Target, the type I-E CRISPR-associated protein Cse2/CasB from Sphingomonas: MVEISKQFGSRDRDLRGAPPTMSSGDRAALRRMDLKREHVVDVAVIKLLTEVKIPRHVQMLDWQRWRMIAHIAAILSGTGKLTAHAPFRRFGAVLNEAGYSENRLLRLLSTHGDALYDQVYRATRIIAQKGKQPVDLWTMYHLLDPDQKQAERARIRIAQDYYTAEVADKGDVE

Starting design, a minibinder of 82 residues: MSDEEKVLEAQKILAAVLTRAIESGNASPEAIRLWEQIPGLYQADDPLEAAREAYREVREKYGSFITPEERAALEEVLGVSS

Predicted structure:
Amino acid sequence: MVEISKQFGSRDRDLRGAPPTMSSGDRAALRRMDLKREHVVDVAVIKLLTEVKIPRHVQMLDWQRWRMIAHIAAILSGTGKLTAHAPFRRFGAVLNEAGYSENRLLRLLSTHGDALYDQVYRATRIIAQKGKQPVDLWTMYHLLDPDQKQAERARIRIAQDYYTAEVADKGDVE
Amino acid sequence: MSDEEKVLEAQKILAAVLTRAIESGNASPEAIRLWEQIPGLYQADDPLEAAREAYREVREKYGSFITPEERAALEEVLGVSS
């Protein structure tokens, strides 16, 4: 995910002296992609995952999950001026910082399957709207794991981080 | 080098080793699951120890895909010996 974030950094213009590795057109395609369209080759997703060297077998094991991760990264990067991913920016804590309500959190954590993709998209839009990126994209990758044992591990972690941040915020006010 | 930087460096090397193993035909569910777990190491309660445990498992199961340079780098940053 660190490599994916580099593709979406503030590198779409030559103002900083480094060439972009992914075109602004490709970034826009990722932001606008329709995850519900089937039987369509997402060329921008293929370019991204190839550039960051995700193994082909891993991509094919769960292509929809990688399409979603690429989409999330693009939404969080905006026009390429913002960093989408950082380690230690725990997803649950970032949701708390963004003002994601406890009711929304509980809905996110109780949702499964295709409906979970919709809830993750909504959470991503809220983070972007509040300008709270970067965020750890790997937590969302694990939340979307079709193996429910692994996904449940991610849900517990998200909840722990959300409420740890909630306690810290109230302590600071005191 | 901070503990956070050590873990991030170890993650980078371990991911590269597992990618190599998977691309060489070791695309078992076990290898892919281990590959997926590497990026989460910095979120563990003790990230450096989690990285040491991950290295030991990769060395045991996929050690033939670790170059001598990668092995030396991992053992230096993680403070482990063979």
């Amino acid at each position: 995910m660190v490599e994916i974030s580099k593709q979406f950094g503030s590198r779409d213009r030559d103002l900083r002296g480094a060439p972009p590795t992914m075109s602004s057109g490709d970034r826009a395609a990722l932001r606008r992609m329709d995850l519900k369209r089937e039987h369509v080759v997402d060329v921008a997703v293929i370019k991204l995952l190839t550039e960051v060297k995700i193994p082909r077998h891993v991509q094919m094991l769960d292509w929809q999950r990688w399409r979603m991760i690429a989409h999330i990264a693009a939404i969080l990067s905006g026009t390429g001026k913002l960093t989408a991913h950082a380690p230690f920016r725990r997803f649950g804590a970032v949701l708390n910082e963004a003002g994601y309500s406890e009711n929304r959190l509980l809905r996110l954590l109780s949702t499964h399957g295709d409906a979970l993709y919709d809830q993750v998209y909504r959470a991503t839009r809220i983070i972007a709207q509040k300008g709270k990126q970067p965020v750890d994209l790997w937590t969302m990758y694990h939340l979307l794991d079709p193996d429910q044992k692994q996904a449940e591990r991610a849900r517990i972690r998200i909840a722990q981080d959300y409420y740890t941040a909630e306690v810290a915020d109230k302590g600071d006010v005191e | 080098m901070s503990d956070e930087e050590k873990v991030l460096e170890a993650q980078k090397i371990l991911a590269a080793v597992l990618t190599r193993a998977i691309e060489s035909g070791n695309a078992s569910p076990e290898a892919i699951r281990l590959w997926e777990q590497i990026p989460g190491l910095y979120q563990a309660d003790d990230p450096l120890e989690a990285a040491r445990e991950a290295y030991r498992e990769v060395r045991e199961k996929y050690g033939s895909f670790i170059t001598p340079e990668e092995r030396a780098a991992l053992e230096e940053v993680l403070g482990v010996s063979s």

The site on the target includes a largely nonpolar patch (Ile54, Pro55, Val58, Trp66, Trp138), a loop carrying Pro87, Phe88 and Arg90, and polar groups such as Arg65, Asp136, Tyr141, Asp145 and Asp147. The binder meets it mainly through its second helix, with support from the first. Every structure and binding effect described here is computed, not measured.

Each design is compared with the parent sequence, meaning the best one so far. At first, that is the starting design.

## Design 1: Q37E

Would Q37E be preferred over the parent sequence for engaging the target?

Result: No; neither is predicted to bind better.

The binder's Gln37, in helix 2, only grazes the target's Gln150, and Glu37 has no lasting partner. The new negative charge probably sits too far out to matter. The edit is not kept.

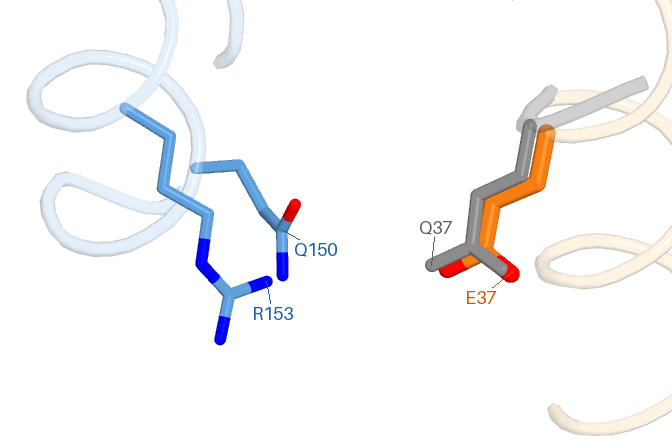
Q37E near the target's Gln150 and Arg153, with the old side chain gray, the new one orange and target residues blue. In every panel, a dashed line is a polar contact in that particular model; a bond that most other predictions lack is treated as absent in the text.

## Design 2: Y42K

Suppose we could order Y42K. Should we expect better or worse binding than from the parent sequence?

Result: Much worse; predicted binding drops sharply.

The binder's Tyr42, in helix 2, rests on the target's Pro87 and Phe88 and hydrogen-bonds to Asp136. The lysine variant has no reliable bound structure, so its contacts cannot be read. A long, positive side chain may be unwelcome so near the target's Arg90. Tyr42 stays.

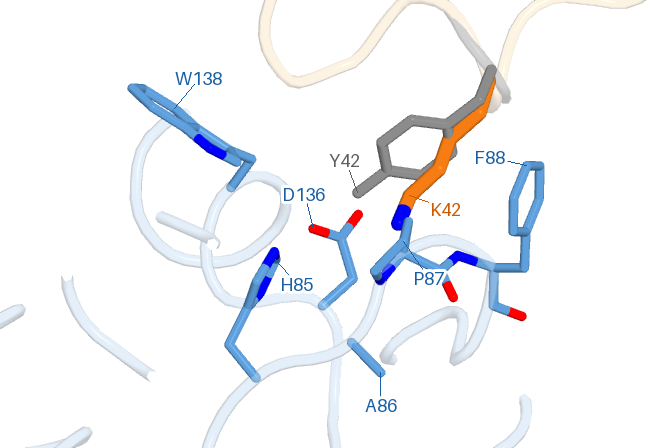
Y42K laid onto the parent's pose, with target residues including Pro87, Phe88, Asp136 and Trp138.

## Design 3: T19I

Is complex formation with the target favored or disfavored by T19I?

Result: Disfavored, according to the prediction.

The binder's Thr19, in helix 1, packs against the target's Pro55. Ile19 merely brushes Pro55 and Lys53, and a new backbone hydrogen bond from the binder's Tyr42 to the target's Arg90 does not compensate. The larger side chain may fit this spot less well; extra hydrocarbon helps little unless it packs. Thr19 stays.

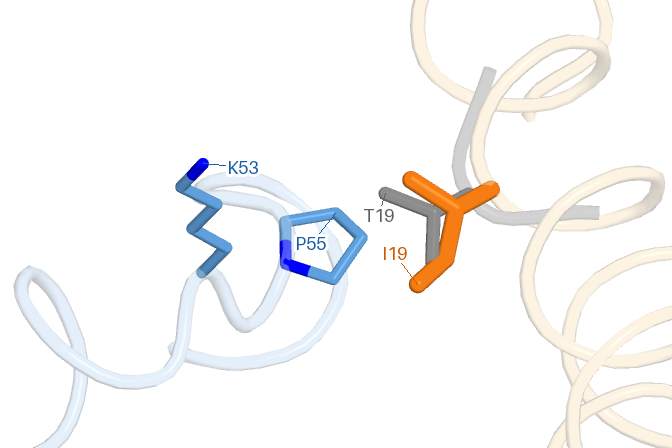
T19I beside the target's Lys53 and Pro55.

## Design 4: E36F

If E36F were built, would it beat the parent sequence at binding the target?

Result: Probably not; it is predicted to fall far short.

The binder's Glu36, in helix 2, forms a salt bridge with the target's Arg65, packs against and hydrogen-bonds to Tyr141, and makes a backbone hydrogen bond to His142, although it lies near the like-charged Asp145. With phenylalanine, no dependable pose emerges. An aromatic ring cannot stand in for the carboxylate's polar bonds, which may explain the loss. The edit is dropped.

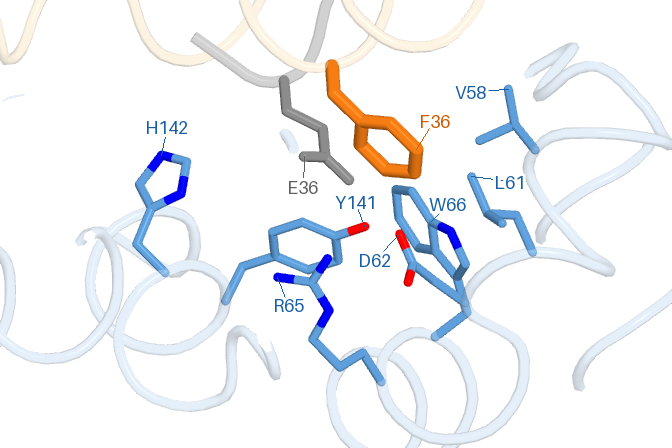
E36F among target residues including Leu61, Arg65, Tyr141 and His142.

## Design 5: Y42S

We need a binder at least as good as the parent sequence. Does Y42S clear that bar?

Result: Yes, it roughly matches the parent in predicted binding.

The binder's Ser42 still touches the target's Pro87 and Phe88. It gives up tyrosine's hydrogen bond to Asp136 for one to the backbone of Pro87, which the binder's Gln43 now bonds to as well. The ring appears dispensable, but a tie leaves the parent unchanged.

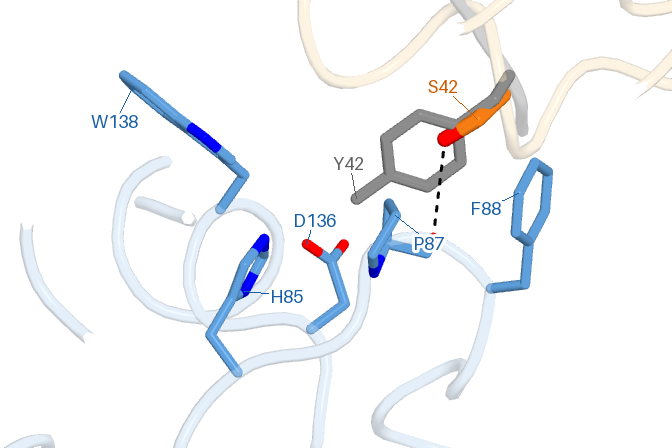
Y42S with the target's His85, Pro87, Phe88, Asp136 and Trp138.

## Design 6: E36L

What does E36L do to binding?

Result: It greatly weakens predicted binding.

Leucine is closer to glutamate in size than phenylalanine is, yet this variant also cannot be placed on the target with confidence. That points away from bulk alone and toward the missing bonds to the target's Arg65 and Tyr141. The binder keeps Glu36.

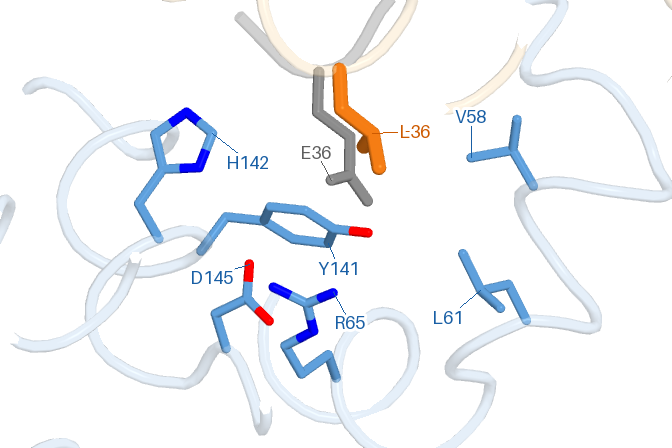
E36L with target residues including Arg65, Tyr141, His142 and Asp145.

## Design 7: P39G

Would the target favor P39G over the parent sequence as a partner?

Result: Yes, it is predicted to bind far better.

The binder's Pro39, in helix 2, packs against the target's Trp138. Gly39 instead makes a backbone hydrogen bond to that tryptophan. The binder's Tyr42 also gains packing on Trp138 and a backbone hydrogen bond to the target's Arg90, while Gln43 stops packing on Arg90.

Glycine is usually a poor helix former, but removing the proline ring frees both space and a backbone amide, and this plausibly lets the helix settle closer to the target. P39G enters the parent sequence.

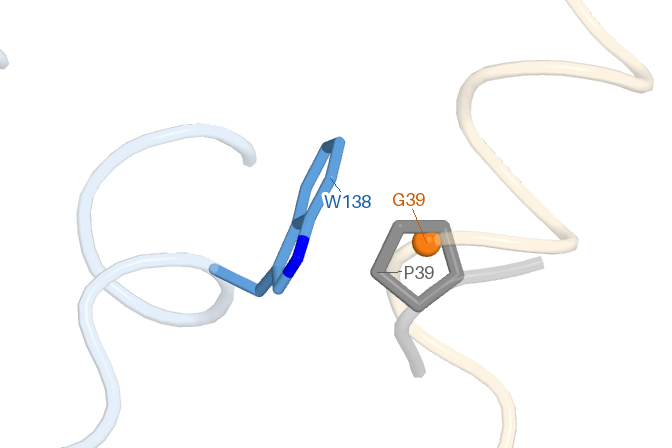
P39G next to the target's Trp138.

## Design 8: E36L

With Gly39 in place, suppose we order E36L. Should it bind better or worse than the parent sequence?

Result: Far worse; modelled binding drops steeply.

This time the contacts can be read. The binder's Leu36 packs on the target's Trp138 and Tyr141, but the salt bridge to Arg65 and the hydrogen bonds to Tyr141 and His142 are gone. The binder's Gln43 also loses a backbone hydrogen bond to the target's Arg90. Nonpolar packing seems a poor substitute for these polar links, and Glu36 remains.

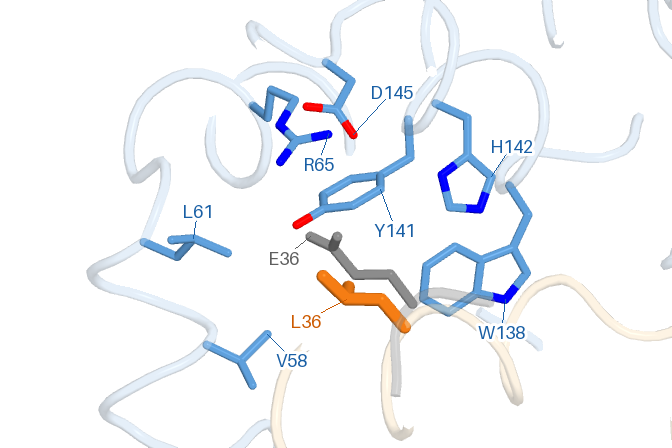
E36L in the Gly39 background, with target residues including Arg65, Trp138 and Tyr141.

## Design 9: A27P

Does A27P favor or disfavor formation of the complex?

Result: Neither; predicted formation is essentially unaffected.

The binder's Ala27 lies in the loop between its first two helices and leans on the target's His57. Pro27 does the same. Loops often accommodate proline, and this one seems to do so without benefit, so Ala27 stays.

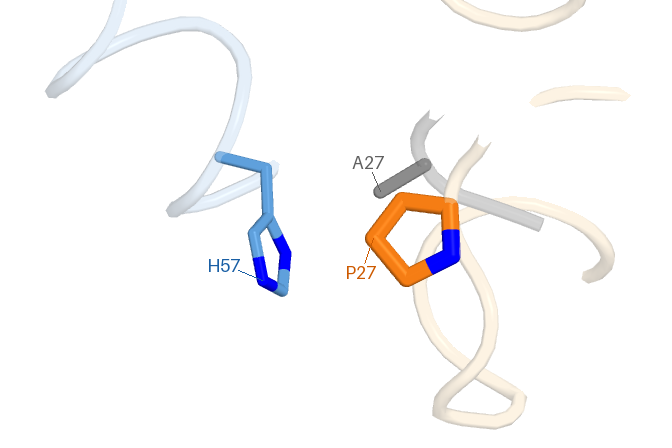
A27P beside the target's His57.

## Design 10: E23Q

Assuming E23Q were made, would it outdo the parent sequence?

Result: Probably not; the prediction has them even.

The binder's Glu23, in helix 1, just reaches the target's Pro55, and Gln23 makes no consistent contact. With no charge pair across the interface to break, neutralizing this residue apparently costs little and gains little. The edit is set aside.

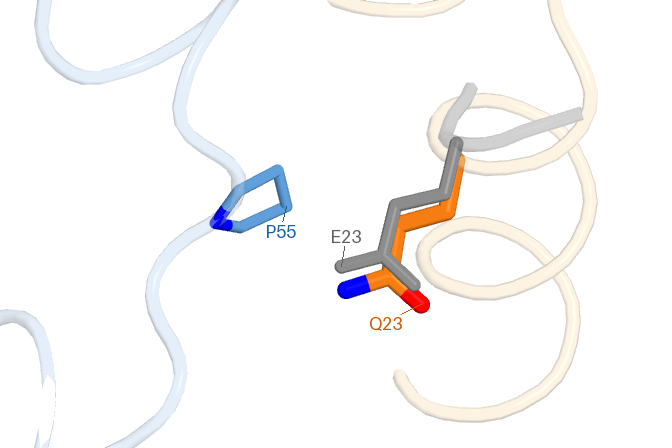
E23Q near the target's Pro55.

## Design 11: Y42S

Now that the parent sequence carries Gly39, does Y42S at least equal it?

Result: Yes, and it surpasses the parent in predicted binding.

The binder's Ser42 gives up tyrosine's packing on the target's Asp136 and Trp138. It keeps the contacts with Pro87 and Phe88, the hydrogen bond to Asp136 and the backbone bond to Arg90. Elsewhere, the binder's Val7 and Pro47 now pack on the target's Phe88, and Gln43 on Thr139, while the backbone bonds from Glu36 to His142 and from Gln43 to Arg90 disappear.

A smaller side chain may let the binder close around Phe88. The same edit was neutral alongside Pro39, so its value appears to depend on its neighbors. Y42S joins P39G in the parent sequence.

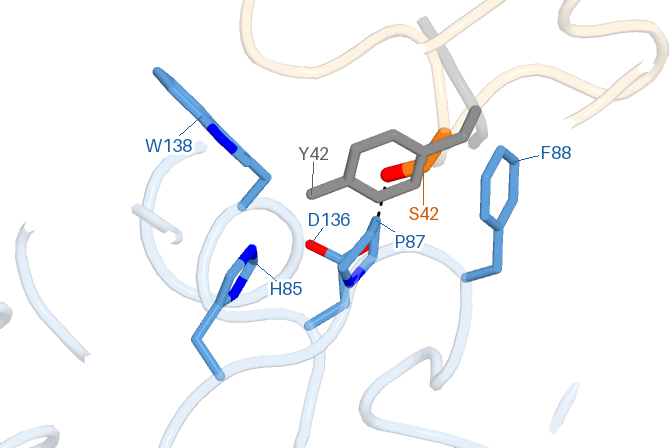
Y42S in the Gly39 background, with the target's His85, Pro87, Phe88, Asp136 and Trp138.

## Design 12: I22L

What effect does I22L have on binding?

Result: Nothing notable; computed binding holds steady.

The binder's Ile22, in helix 1, lightly touches the target's Pro55, His57 and Val58. Leu22 packs more definitely, but on Pro55 alone. The two isomers seem interchangeable here, and Ile22 is retained.

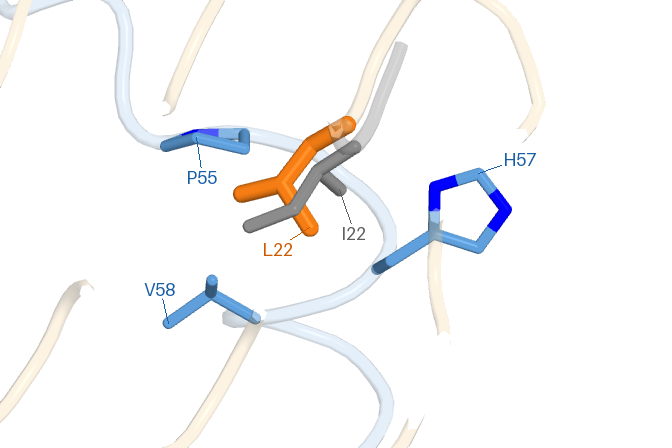
I22L with the target's Pro55, His57 and Val58.

## Design 13: T19S

Would T19S be preferred over the parent sequence for engaging the target?

Result: No; their predicted binding is about equal.

Without threonine's methyl group, the binder's Ser19 only skims the target's Pro55, and its Ser42 stops packing on Pro87. Isoleucine also loosened the Pro55 contact but fared worse, so added bulk or loss of the hydroxyl may matter more than that contact does. Thr19 stays.

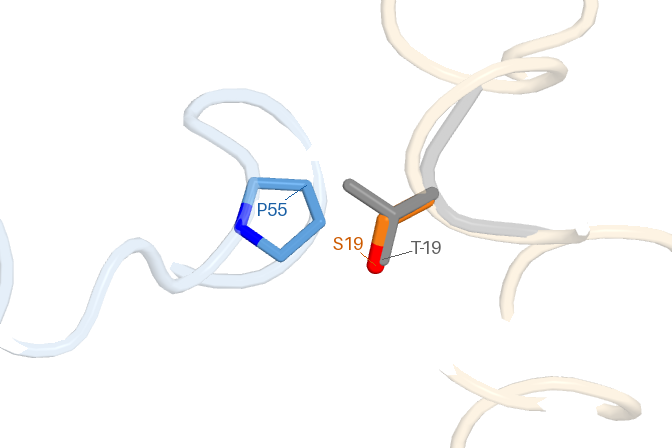
T19S beside the target's Pro55.

## Design 14: S42R

If we ordered S42R, should we expect it to bind better or worse than the parent sequence?

Result: Much worse; predicted binding falls a long way.

The binder's Arg42 still packs on the target's Pro87 and Phe88 and bonds to Pro87's backbone. However, it loses the hydrogen bonds to Asp136 and Arg90 and brings a positive charge close to Arg90. The binder's Val7 leaves the target's Phe88 and its Gln43 stops packing on Trp138 and Thr139, though its Ile22 gains packing on Pro55.

Together with the lysine result, this suggests that long, positive side chains are repelled here. Ser42 stays.

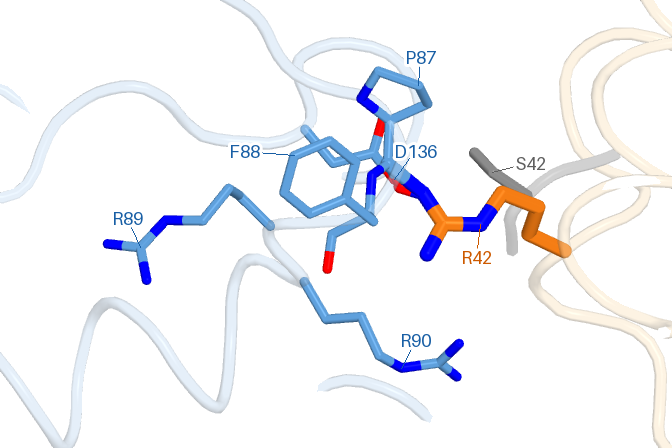
S42R with the target's Pro87, Phe88, Arg89, Arg90 and Asp136.

## Design 15: S42N

Is the complex favored or disfavored by S42N?

Result: It is predicted to be disfavored.

The binder's Asn42 keeps all of serine's contacts, with the target's Pro87, Phe88, Arg90 and Asp136. The binder's Glu36 and Gln43 even regain backbone hydrogen bonds to the target's His142 and Arg90, respectively. The contacts do not explain the decline, and the edit is not kept.

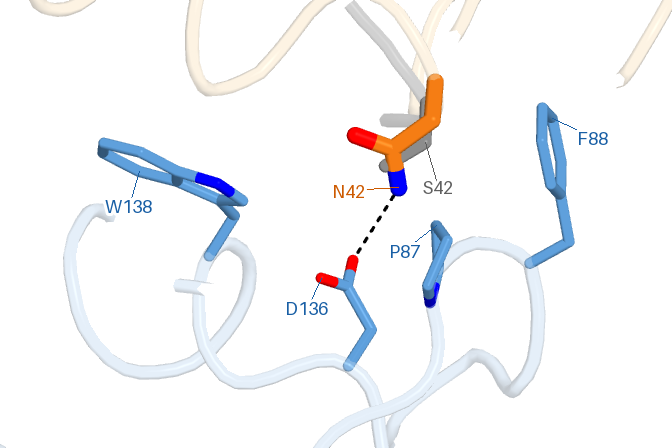
S42N with the target's Pro87, Phe88, Asp136 and Trp138.

## Design 16: E36A

Were E36A built, would it beat the parent sequence at binding the target?

Result: Probably not; it is expected to fall far short.

The binder's Ala36 makes only a backbone hydrogen bond to the target's His142, losing the links to Arg65 and Tyr141. Large, medium and small nonpolar replacements all fare badly, which suggests that the carboxylate's bonds are worth much more than any repulsion from the target's Asp145. Glu36 stays.

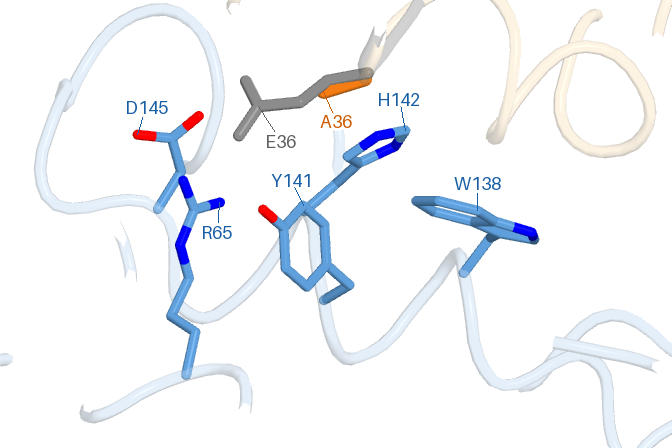
E36A with the target's Arg65, Trp138, Tyr141, His142 and Asp145.

## What the target wants

The best design overall is P39G+Y42S, predicted to bind far better than the starting design and modelled with a confident interface.

Final sequence: MSDEEKVLEAQKILAAVLTRAIESGNASPEAIRLWEQIGGLSQADDPLEAAREAYREVREKYGSFITPEERAALEEVLGVSS

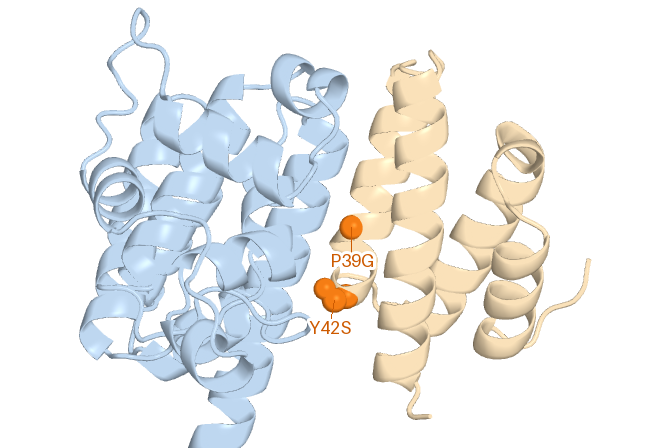
The whole final complex, with the target pale blue, the binder pale orange and the side chains that differ from the start as orange spheres.

The predictions favor a binder whose second helix carries the interface through three positions. Position 36 wants glutamate, paired with the target's Arg65 and Tyr141. Position 39 does much better with glycine than proline, its backbone bonding to the target's Trp138. With that glycine present, position 42 prefers small, polar serine, which touches the target's Pro87 and Phe88 and bonds to Asp136.

Other modelled contacts look worth preserving, though no edit tests them. The binder's Trp35 lies against the target's nonpolar patch, and Ile32 meets His57 and Val58. Its Arg33 pairs with the target's Asp145 and Asp147, its Gln43 bonds to Asp136 and Thr139, and its Asp45 pairs with Arg157. The binder's Glu4, Val7, Leu8 and Pro47 gather around the target's Phe88.

Binder positions 22, 23, 27 and 37 tolerate the edits tried without gain, and position 19 accepts threonine or serine. The predictions argue most strongly against nonpolar residues at 36 and lysine or arginine at 42, and also against asparagine at 42 and isoleucine at 19.